# Editing a minibinder against a WD40 repeat protein

A phenylalanine sits on a strand of our target, just after a run of valines and alanines, with flexible-looking loops on either side. The target is a WD40 repeat domain-containing protein from Planotetraspora silvatica, possibly just one domain of it.

Target sequence: MARATLTGHIDGVAAVVFRPDGTVLATVCRDRTARLWDVRSPYTPRPLGILEGHTDWIRGVAFSPDGIALATTSGDKAVRLWDVRSPNRPQQLAALKGHSAWVWGVAFSPDGTTLATAGGDNIVRLWRAAEGG

Starting binder, a 91-residue minibinder: MEEEEEELDEEEYAEFMKNNKDAQKFIAAFSTLWNEAVEEAEKGKITEEEMEKPFEEFVEKYKKETDSPSFKKFLRYMKRLMLSLIKSFFS

Predicted complex (target, then binder):
């Protein structure tokens, strides 16, 4: 009975997304962290890196189309970008600030050059990856 | 050693995902369904059992569209993962 195979999150998982190749899962949790998991084995998902830095619940998560970047959004009004090419050792690339309320929606454009975010300020913001770095 | 489970090993799984567009579509759609379900659950609108139903229907939709044994194995794995996530959410 292999319940809790995604151990490490203390509170419930709020959002999930697969890396496009299907081998890595990103989970975000009410404990203010995001976690990466190797999900190639159906019986033993293995923990990889932990993404720390948000100061409120993480609400949204998205992989870039090429799978090398992850975006997270949070009640702390920030959008964070992470380098996840080595999912064992994720590194923060940027904290994008500009929303005046909690941020809950996030998506990359199909070509990976633009990130869209939506928040409780009723504004959709577009961030260009080359400019937001 | 039990061979009844007929599960893909890690390399076979990775190759399956690389070559199967329906599986790629499934995992892309899964994130959307999960985020919608969490939003409803956080508003206090649904129970654990009510959250499970849309995911079961989601899996059945794809199961009806395939005769592939390997895709059916993939769907069993994904159902197990999805139910585990739901239990984690309500625990």
């Amino acid at each position: 009975m292999a319940r809790a195979t995604l151990t490490g999150h203390i509170d419930g998982v709020a959002a999930v997304v697969f890396r496009p190749d299907g081998t890595v899962l990103a989970t975000v949790c009410r404990d203010r962290t995001a976690r990466l998991w190797d999900v190639r084995s159906p019986y033993t998902p293995r923990p990889l890196g932990i993404l720390e830095g948000h100061t409120d619940w993480i609400r949204g998560v998205a992989f870039s189309p090429d799978g090398i970047a992850l975006a997270t959004t949070s009640g702390d009004k920030a959008v964070r970008l992470w380098d996840v090419r080595s999912p064992n050792r994720p590194q923060q690339l940027a904290a994008l600030k500009g929303h005046s309320a909690w941020v809950w929606g996030v998506a990359f454009s199909p070509d990976g050059t633009t990130l869209a975010t939506a928040g409780g300020d009723n504004i959709v913001r577009l961030w260009r990856a080359a400019e937001g770095g | 050693m039990e061979e009844e489970e007929e599960e893909l090993d890690e390399e076979e799984y990775a190759e399956f995902m690389k070559n199967n567009k329906d599986a790629q579509k499934f995992i892309a759609a899964f994130s959307t369904l999960w985020n919608e379900a969490v939003e409803e659950a956080e508003k206090g609108k649904i129970t654990e059992e009510e959250m499970e139903k849309p995911f079961e229907e989601f899996v059945e939709k794809y199961k009806k569209e395939t005769d592939s044994p390997s895709f059916k194995k993939f769907l069993r794995y994904m159902k197990r993962l999805m139910l585990s996530l739901i239990k984690s959410f309500f625990s």

Nobody has measured binding here; every structure and outcome is computed. Each candidate carries edits to the binder and is compared with the reference, the best design so far.

## A14H+E42W

How does A14H+E42W bind compared with the reference?

Prediction: Much more weakly, with no reliable pose. The binder's Ala14 only grazes target Thr23, while its Glu42 forms a salt bridge with target Arg59. Tryptophan cannot keep that charge pairing, though the larger histidine may also cost something.

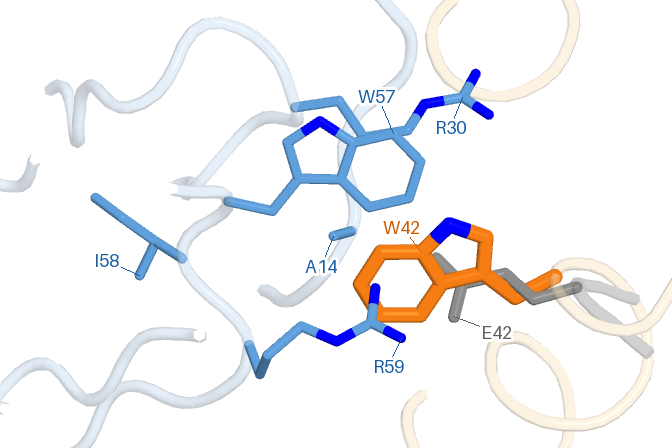
E42W overlaid on the earlier pose near target Arg59 and Trp57, with the old side chain gray, the new one orange and target residues blue. Only one of the repeated predictions is pictured each time, with dashes for its possible hydrogen bonds; the description keeps to bonds found in a majority of the models.

## N35I+S84N

In which direction does N35I+S84N push binding?

Prediction: Downward, and the pose becomes uncertain. In the reference, Asn35 brushes target Ala14 through Val16, and Ser84 brushes target Ala4 and Thr5. Such faint contacts do not explain the drop.

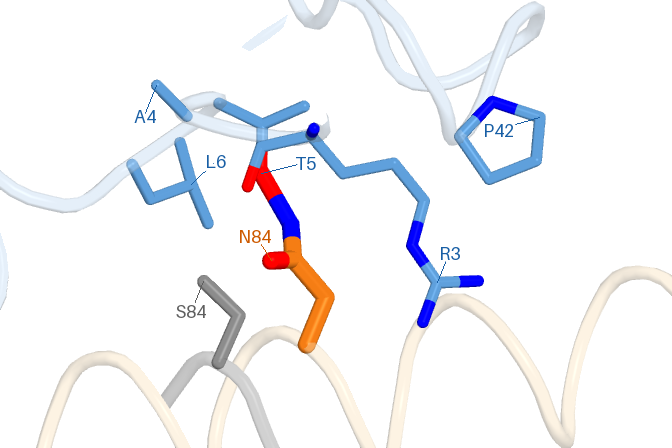
S84N near target Ala4, Thr5 and Leu6.

## S31L+W34M

Does S31L+W34M strengthen or weaken binding?

Prediction: It weakens it greatly, leaving no trustworthy pose. Ser31 rests against target Val17, and Trp34 covers target Val13, Ala15 and Val16. Leucine may crowd the strand, while flexible methionine may poorly replace a broad ring.

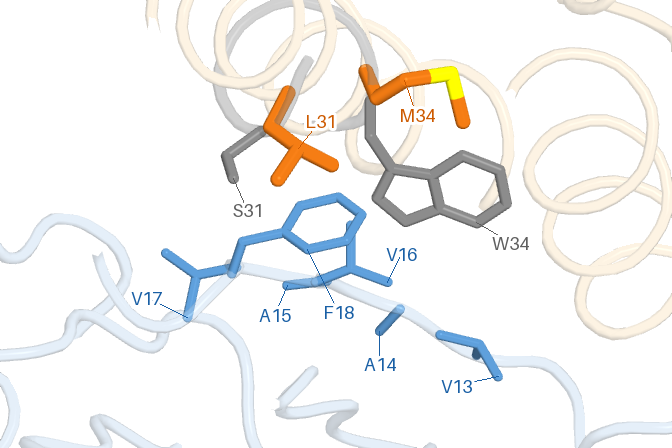
S31L+W34M overlaid on the earlier pose along target Val13 through Phe18.

## E42W+F89M

How does E42W+F89M compare with the reference?

Prediction: It binds more weakly, and its placement is unclear. Phe89 only skims target Gly12 and Val13, but Glu42 again gives up its pairing with target Arg59. The repeat suggests that this salt bridge helps, although E42W is never tried alone.

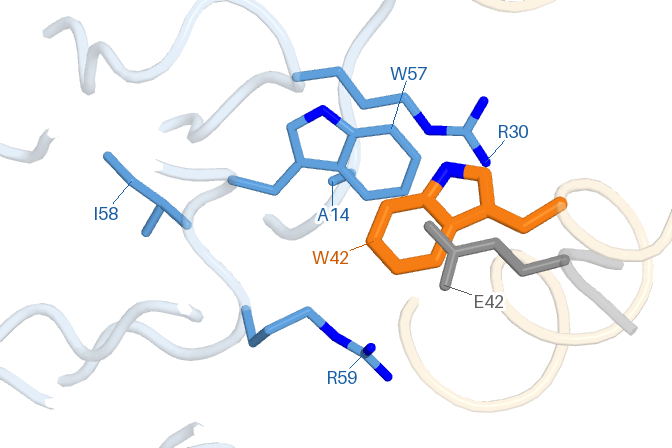
E42W near target Arg59, Trp57 and Arg30.

## F30M+L85P

Which way does F30M+L85P move binding?

Prediction: Sharply downward, without a dependable pose. Phe30 lies against target Val16 and Phe18, and Leu85 against target Leu6, Val13 and Val16. Both edits disturb this hydrophobic patch, and proline probably distorts the binder's fourth helix too.

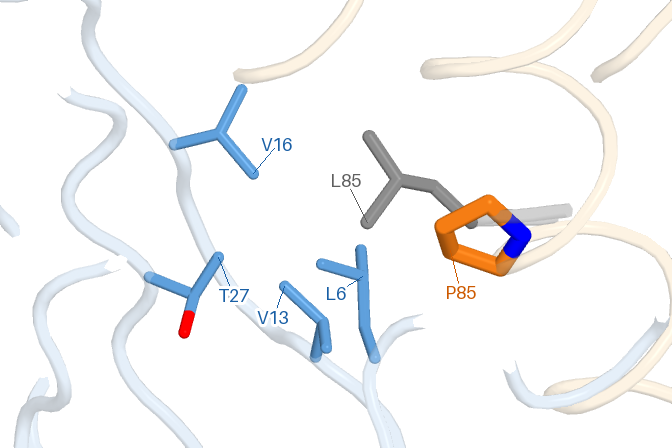
L85P overlaid on the earlier pose near target Leu6, Val13 and Val16.

## I27A+S31E

Is binding stronger or weaker with I27A+S31E?

Prediction: Weaker, and the pose is in doubt. Alanine offers less reach than Ile27 toward target Phe18. Glutamate brings bulk and charge where Ser31 meets target Val17, so either edit could be responsible.

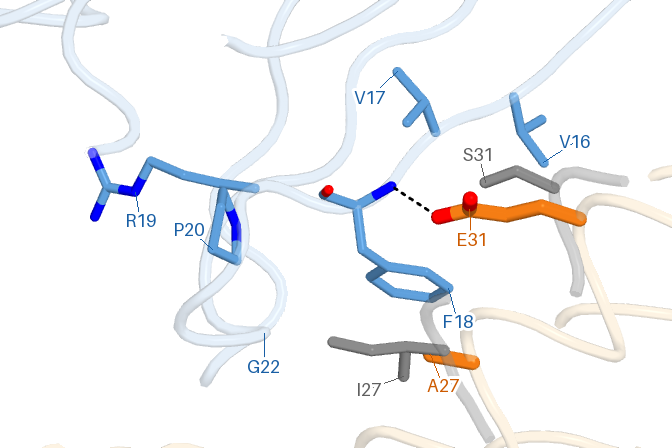
I27A+S31E near target Val16, Val17 and Phe18.

## E5I+F30L

How tightly does E5I+F30L bind relative to the reference?

Prediction: Less tightly, with no settled pose. Glu5 hardly reaches target Tyr43, so suspicion falls on Phe30. Leucine, like methionine, stays hydrophobic but lacks the ring that may suit target Val16 and Phe18.

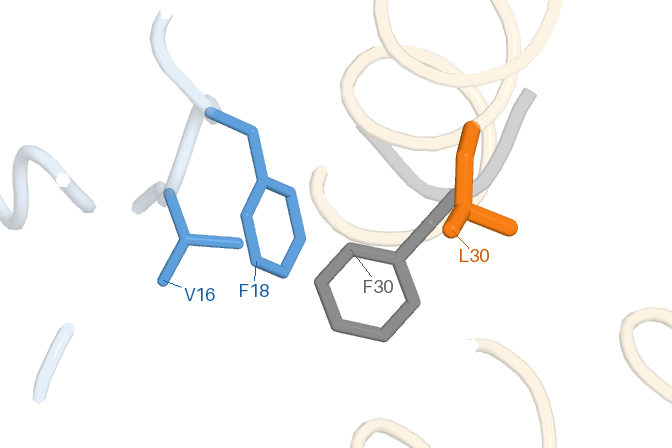
F30L beside target Val16 and Phe18.

## E5T+I27F

Where does E5T+I27F take binding?

Prediction: Far downward, and the binder cannot be placed reliably. Glu5 is peripheral, whereas Ile27 meets target Phe18 directly. A rigid ring may simply not fit there, though the edits cannot be separated.

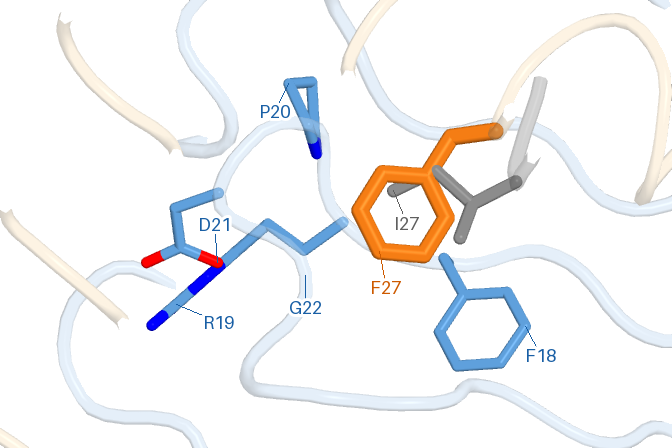
I27F near target Phe18, Pro20 and Gly22.

## E10D+F89W

Does E10D+F89W tighten or loosen binding?

Prediction: It loosens it, leaving the pose unresolved. Glu10 forms salt bridges with target Arg40 and Arg46, close to the like-charged target Asp38. Shorter aspartate may reach the arginines less well, and tryptophan may be too bulky beside target Gly12 and Val13.

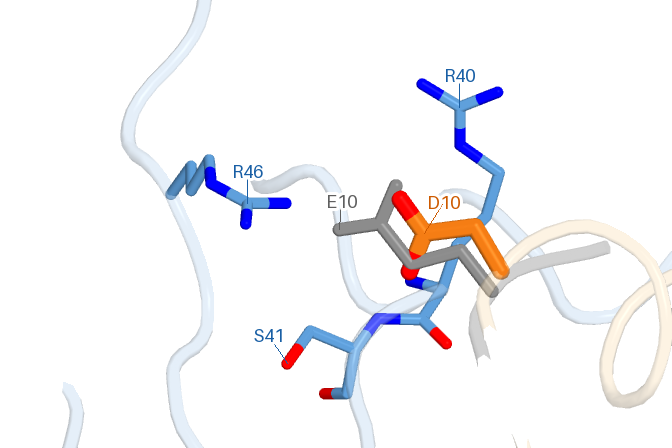
E10D near target Arg40, Ser41 and Arg46.

## L85A+K87R

How does L85A+K87R bind next to the reference?

Prediction: Far more weakly, with no credible pose. Lys87 has no lasting target contact, which makes Leu85 the likelier cause. Alanine suits a helix but would leave a gap against target Leu6, Val13 and Val16.

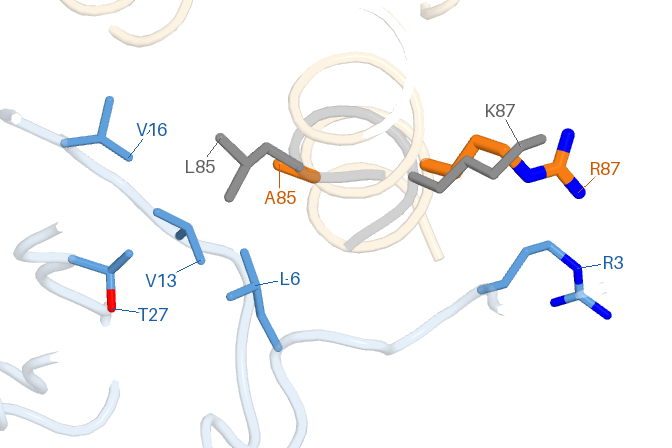
L85A+K87R overlaid on the earlier pose near target Leu6, Val13 and Val16.

## E7I+W34Y

In which direction does E7I+W34Y push binding?

Prediction: Strongly upward. Ile7 stays against target Tyr43 but loses glutamate's hydrogen bond to it and the contact with target Pro42. Tyr34 keeps a ring against target Val13 and Val16 and adds a hydrogen bond to the Val13 backbone. The binder's Asn35 also gains a bond to the target's Val16 backbone, and Phe89 settles against target Gly12.

A ring with a hydroxyl plausibly suits a strand edge offering both greasy side chains and exposed backbone, though neither edit is isolated. Both carry forward into the new reference.

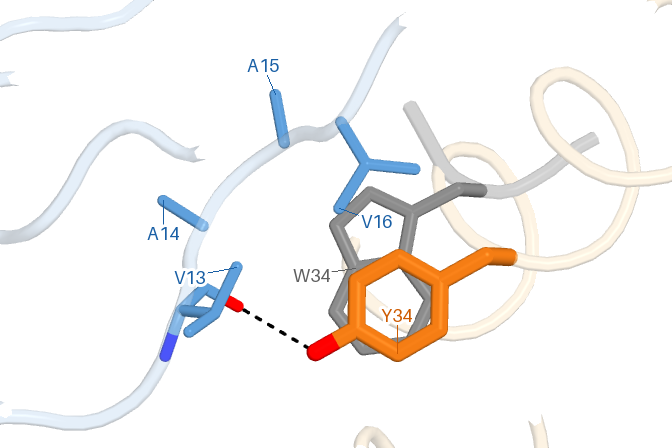
W34Y beside target Val13 through Val16.

## I27E+N35F

Does I27E+N35F strengthen or weaken binding?

Prediction: It weakens it greatly. Glu27 still touches target Phe18, now placing a charge against the ring. Phe35 reaches target Trp104 but gives up asparagine's contact with target Ala15 and its bond to the Val16 backbone. The binder's Ser31 picks up a bond to that backbone, while Tyr13 loses its bond to target Gly22 and Val38 leaves target Ala14. The new contacts apparently do not repay the losses.

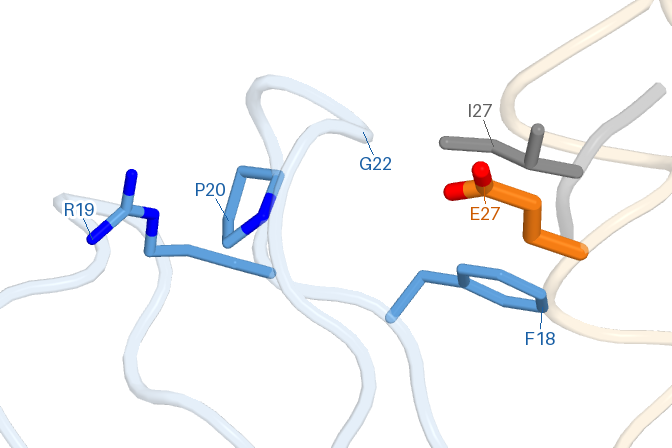
I27E near target Phe18 and Gly22.

## Q24R+I27Q

How does Q24R+I27Q compare with the reference?

Prediction: It binds more tightly. Arg24 grazes target Pro20 and Asp21, where glutamine made no regular contact. Gln27 keeps the contact with target Phe18 and adds a hydrogen bond to the target's Gly22 backbone. Its neutral amide can donate that bond, which the side chains of alanine, phenylalanine and charged glutamate cannot, and this may explain the difference.

Elsewhere, the binder's Phe30 gains contact with target Val16, and Lys73 and Arg80 engage target Pro42, while Ile7, Glu10 and Tyr13 lose contacts. Both edits join the reference.

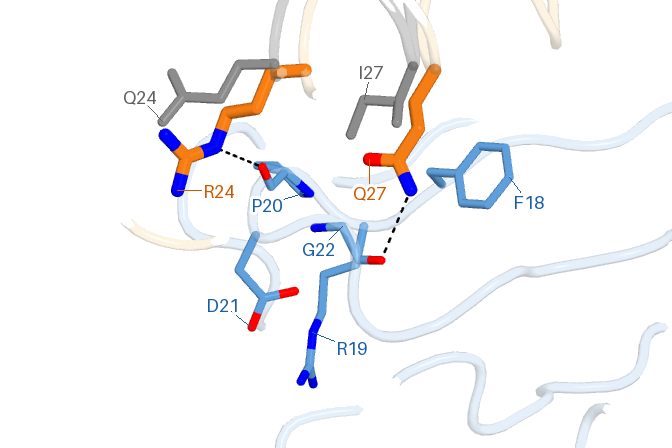
Q24R+I27Q near target Phe18, Asp21 and Gly22.

## L8I+R80D

Which way does L8I+R80D move binding?

Prediction: Nowhere; it stays about level. Ile8 gains a contact with target Tyr43, while Asp80 drops arginine's hydrogen bonds to the backbone of target Pro42 and Tyr43. Those bonds may be dispensable, or offset by gains such as the binder's Leu81 meeting target Phe18. The reference stands.

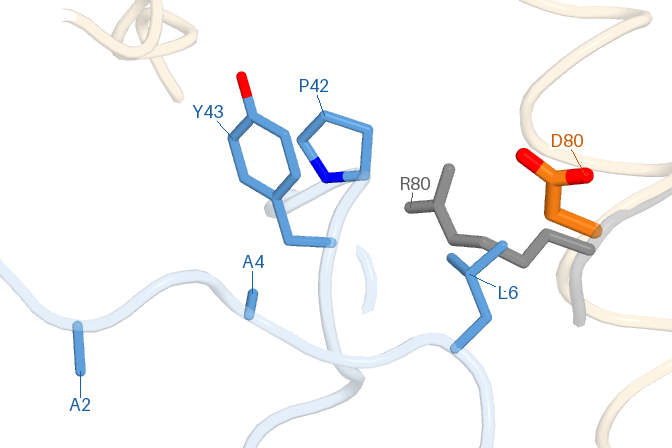
R80D near target Pro42 and Tyr43.

## I7P+R76N

Is binding stronger or weaker with I7P+R76N?

Prediction: Stronger. Neither position holds a consistent target contact before or after, although the binder's Leu81 now meets target Leu25. Proline might stiffen the binder's opening loop, but the contacts do not explain the gain. Both edits carry forward.

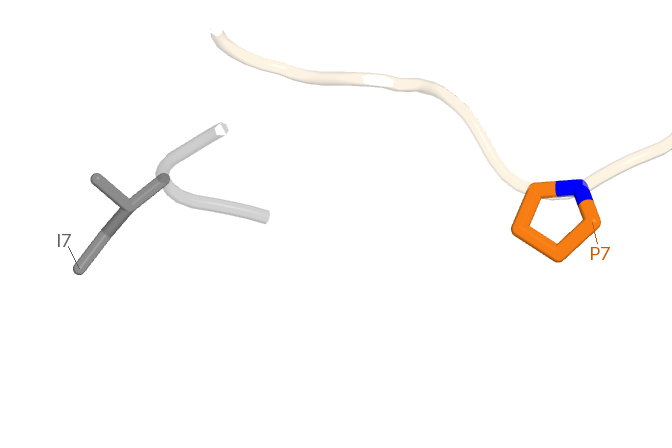
I7P with the old binder overlaid on the new pose, and no target residue close enough to draw.

## M17N+Y34K

How tightly does M17N+Y34K bind relative to the reference?

Prediction: Far less tightly, and the pose is no longer reliable. Met17 only brushes target Gly22, Val39 and Arg40. Lysine removes the Tyr34 ring, with its bond to the target backbone, and puts a charge beside target Val13 and Val16. That seems the likelier cause.

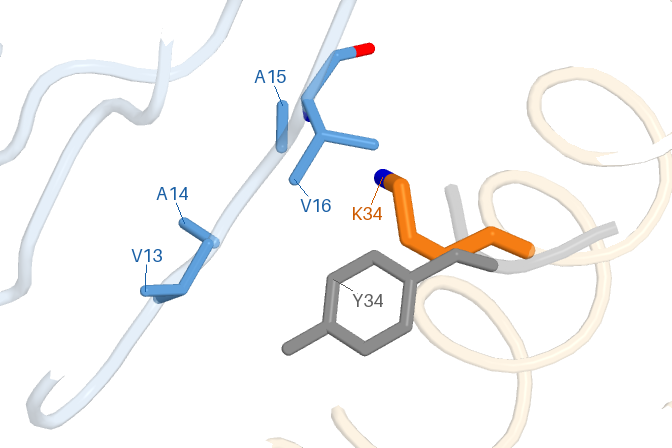
Y34K overlaid on the earlier pose beside target Val13 through Val16.

## F16V+F26I

Where does F16V+F26I take binding?

Prediction: It stays about where it is. Neither binder position engages the target steadily, with either side chain. Contacts elsewhere come and go, apparently balancing out, and the reference is kept.

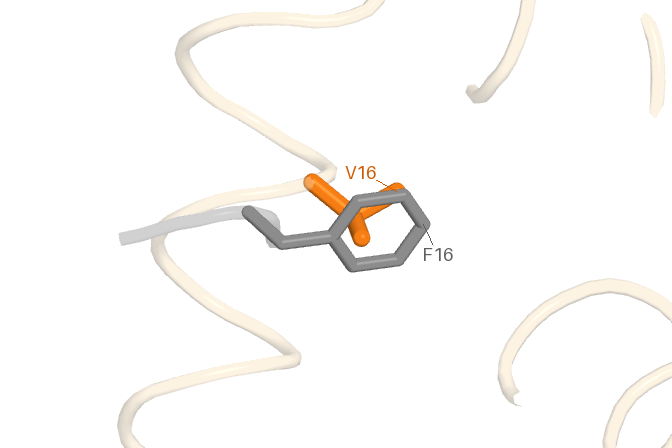
F16V, with no target residue close enough to draw.

## What the target wants

The best design is the I7P+R76N candidate, which differs from the start by E7P+Q24R+I27Q+W34Y+R76N. It is predicted to bind far better than the start, with a confidently modelled interface.

Final binder: MEEEEEPLDEEEYAEFMKNNKDARKFQAAFSTLYNEAVEEAEKGKITEEEMEKPFEEFVEKYKKETDSPSFKKFLNYMKRLMLSLIKSFFS

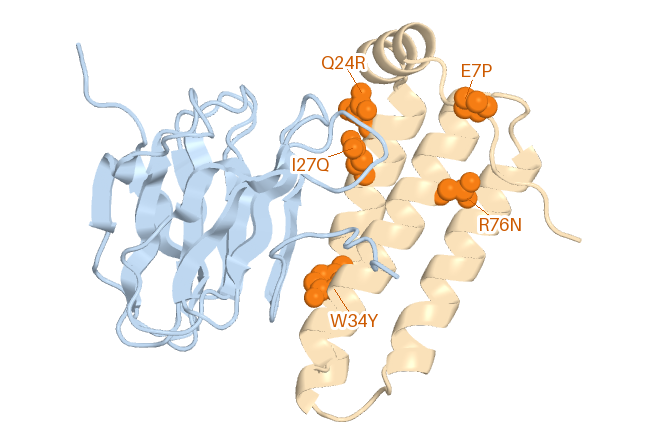
The final complex, with the target pale blue, the binder pale orange and side chains that differ from the start as orange spheres.

The predictions favor hydrophobic cover over target Val13, Val16 and Phe18, supplied by the binder's second and fourth helices. That means an aromatic ring at binder position 30, a full-sized leucine at 85, and Met78 against target Phe18.

Around that core, they favor neutral side chains that hydrogen-bond to the target's backbone: Tyr34 to Val13, Asn35 to Val16 and Gln27 to Gly22. Binder position 31 appears to suit a small residue, and position 42 an acid facing target Arg59. The binder's Tyr77 lies along the target loop bearing Pro42 and Tyr43, where its neighbor Arg80 looks more replaceable.

The predictions disfavor losing the rings at binder positions 30 and 34, charge at 27, 31 or 34, large hydrophobic residues at 31, 35 or 42, an aromatic ring at 27, and alanine or proline at 85. Because every edit comes paired with another, each single-position preference remains an inference.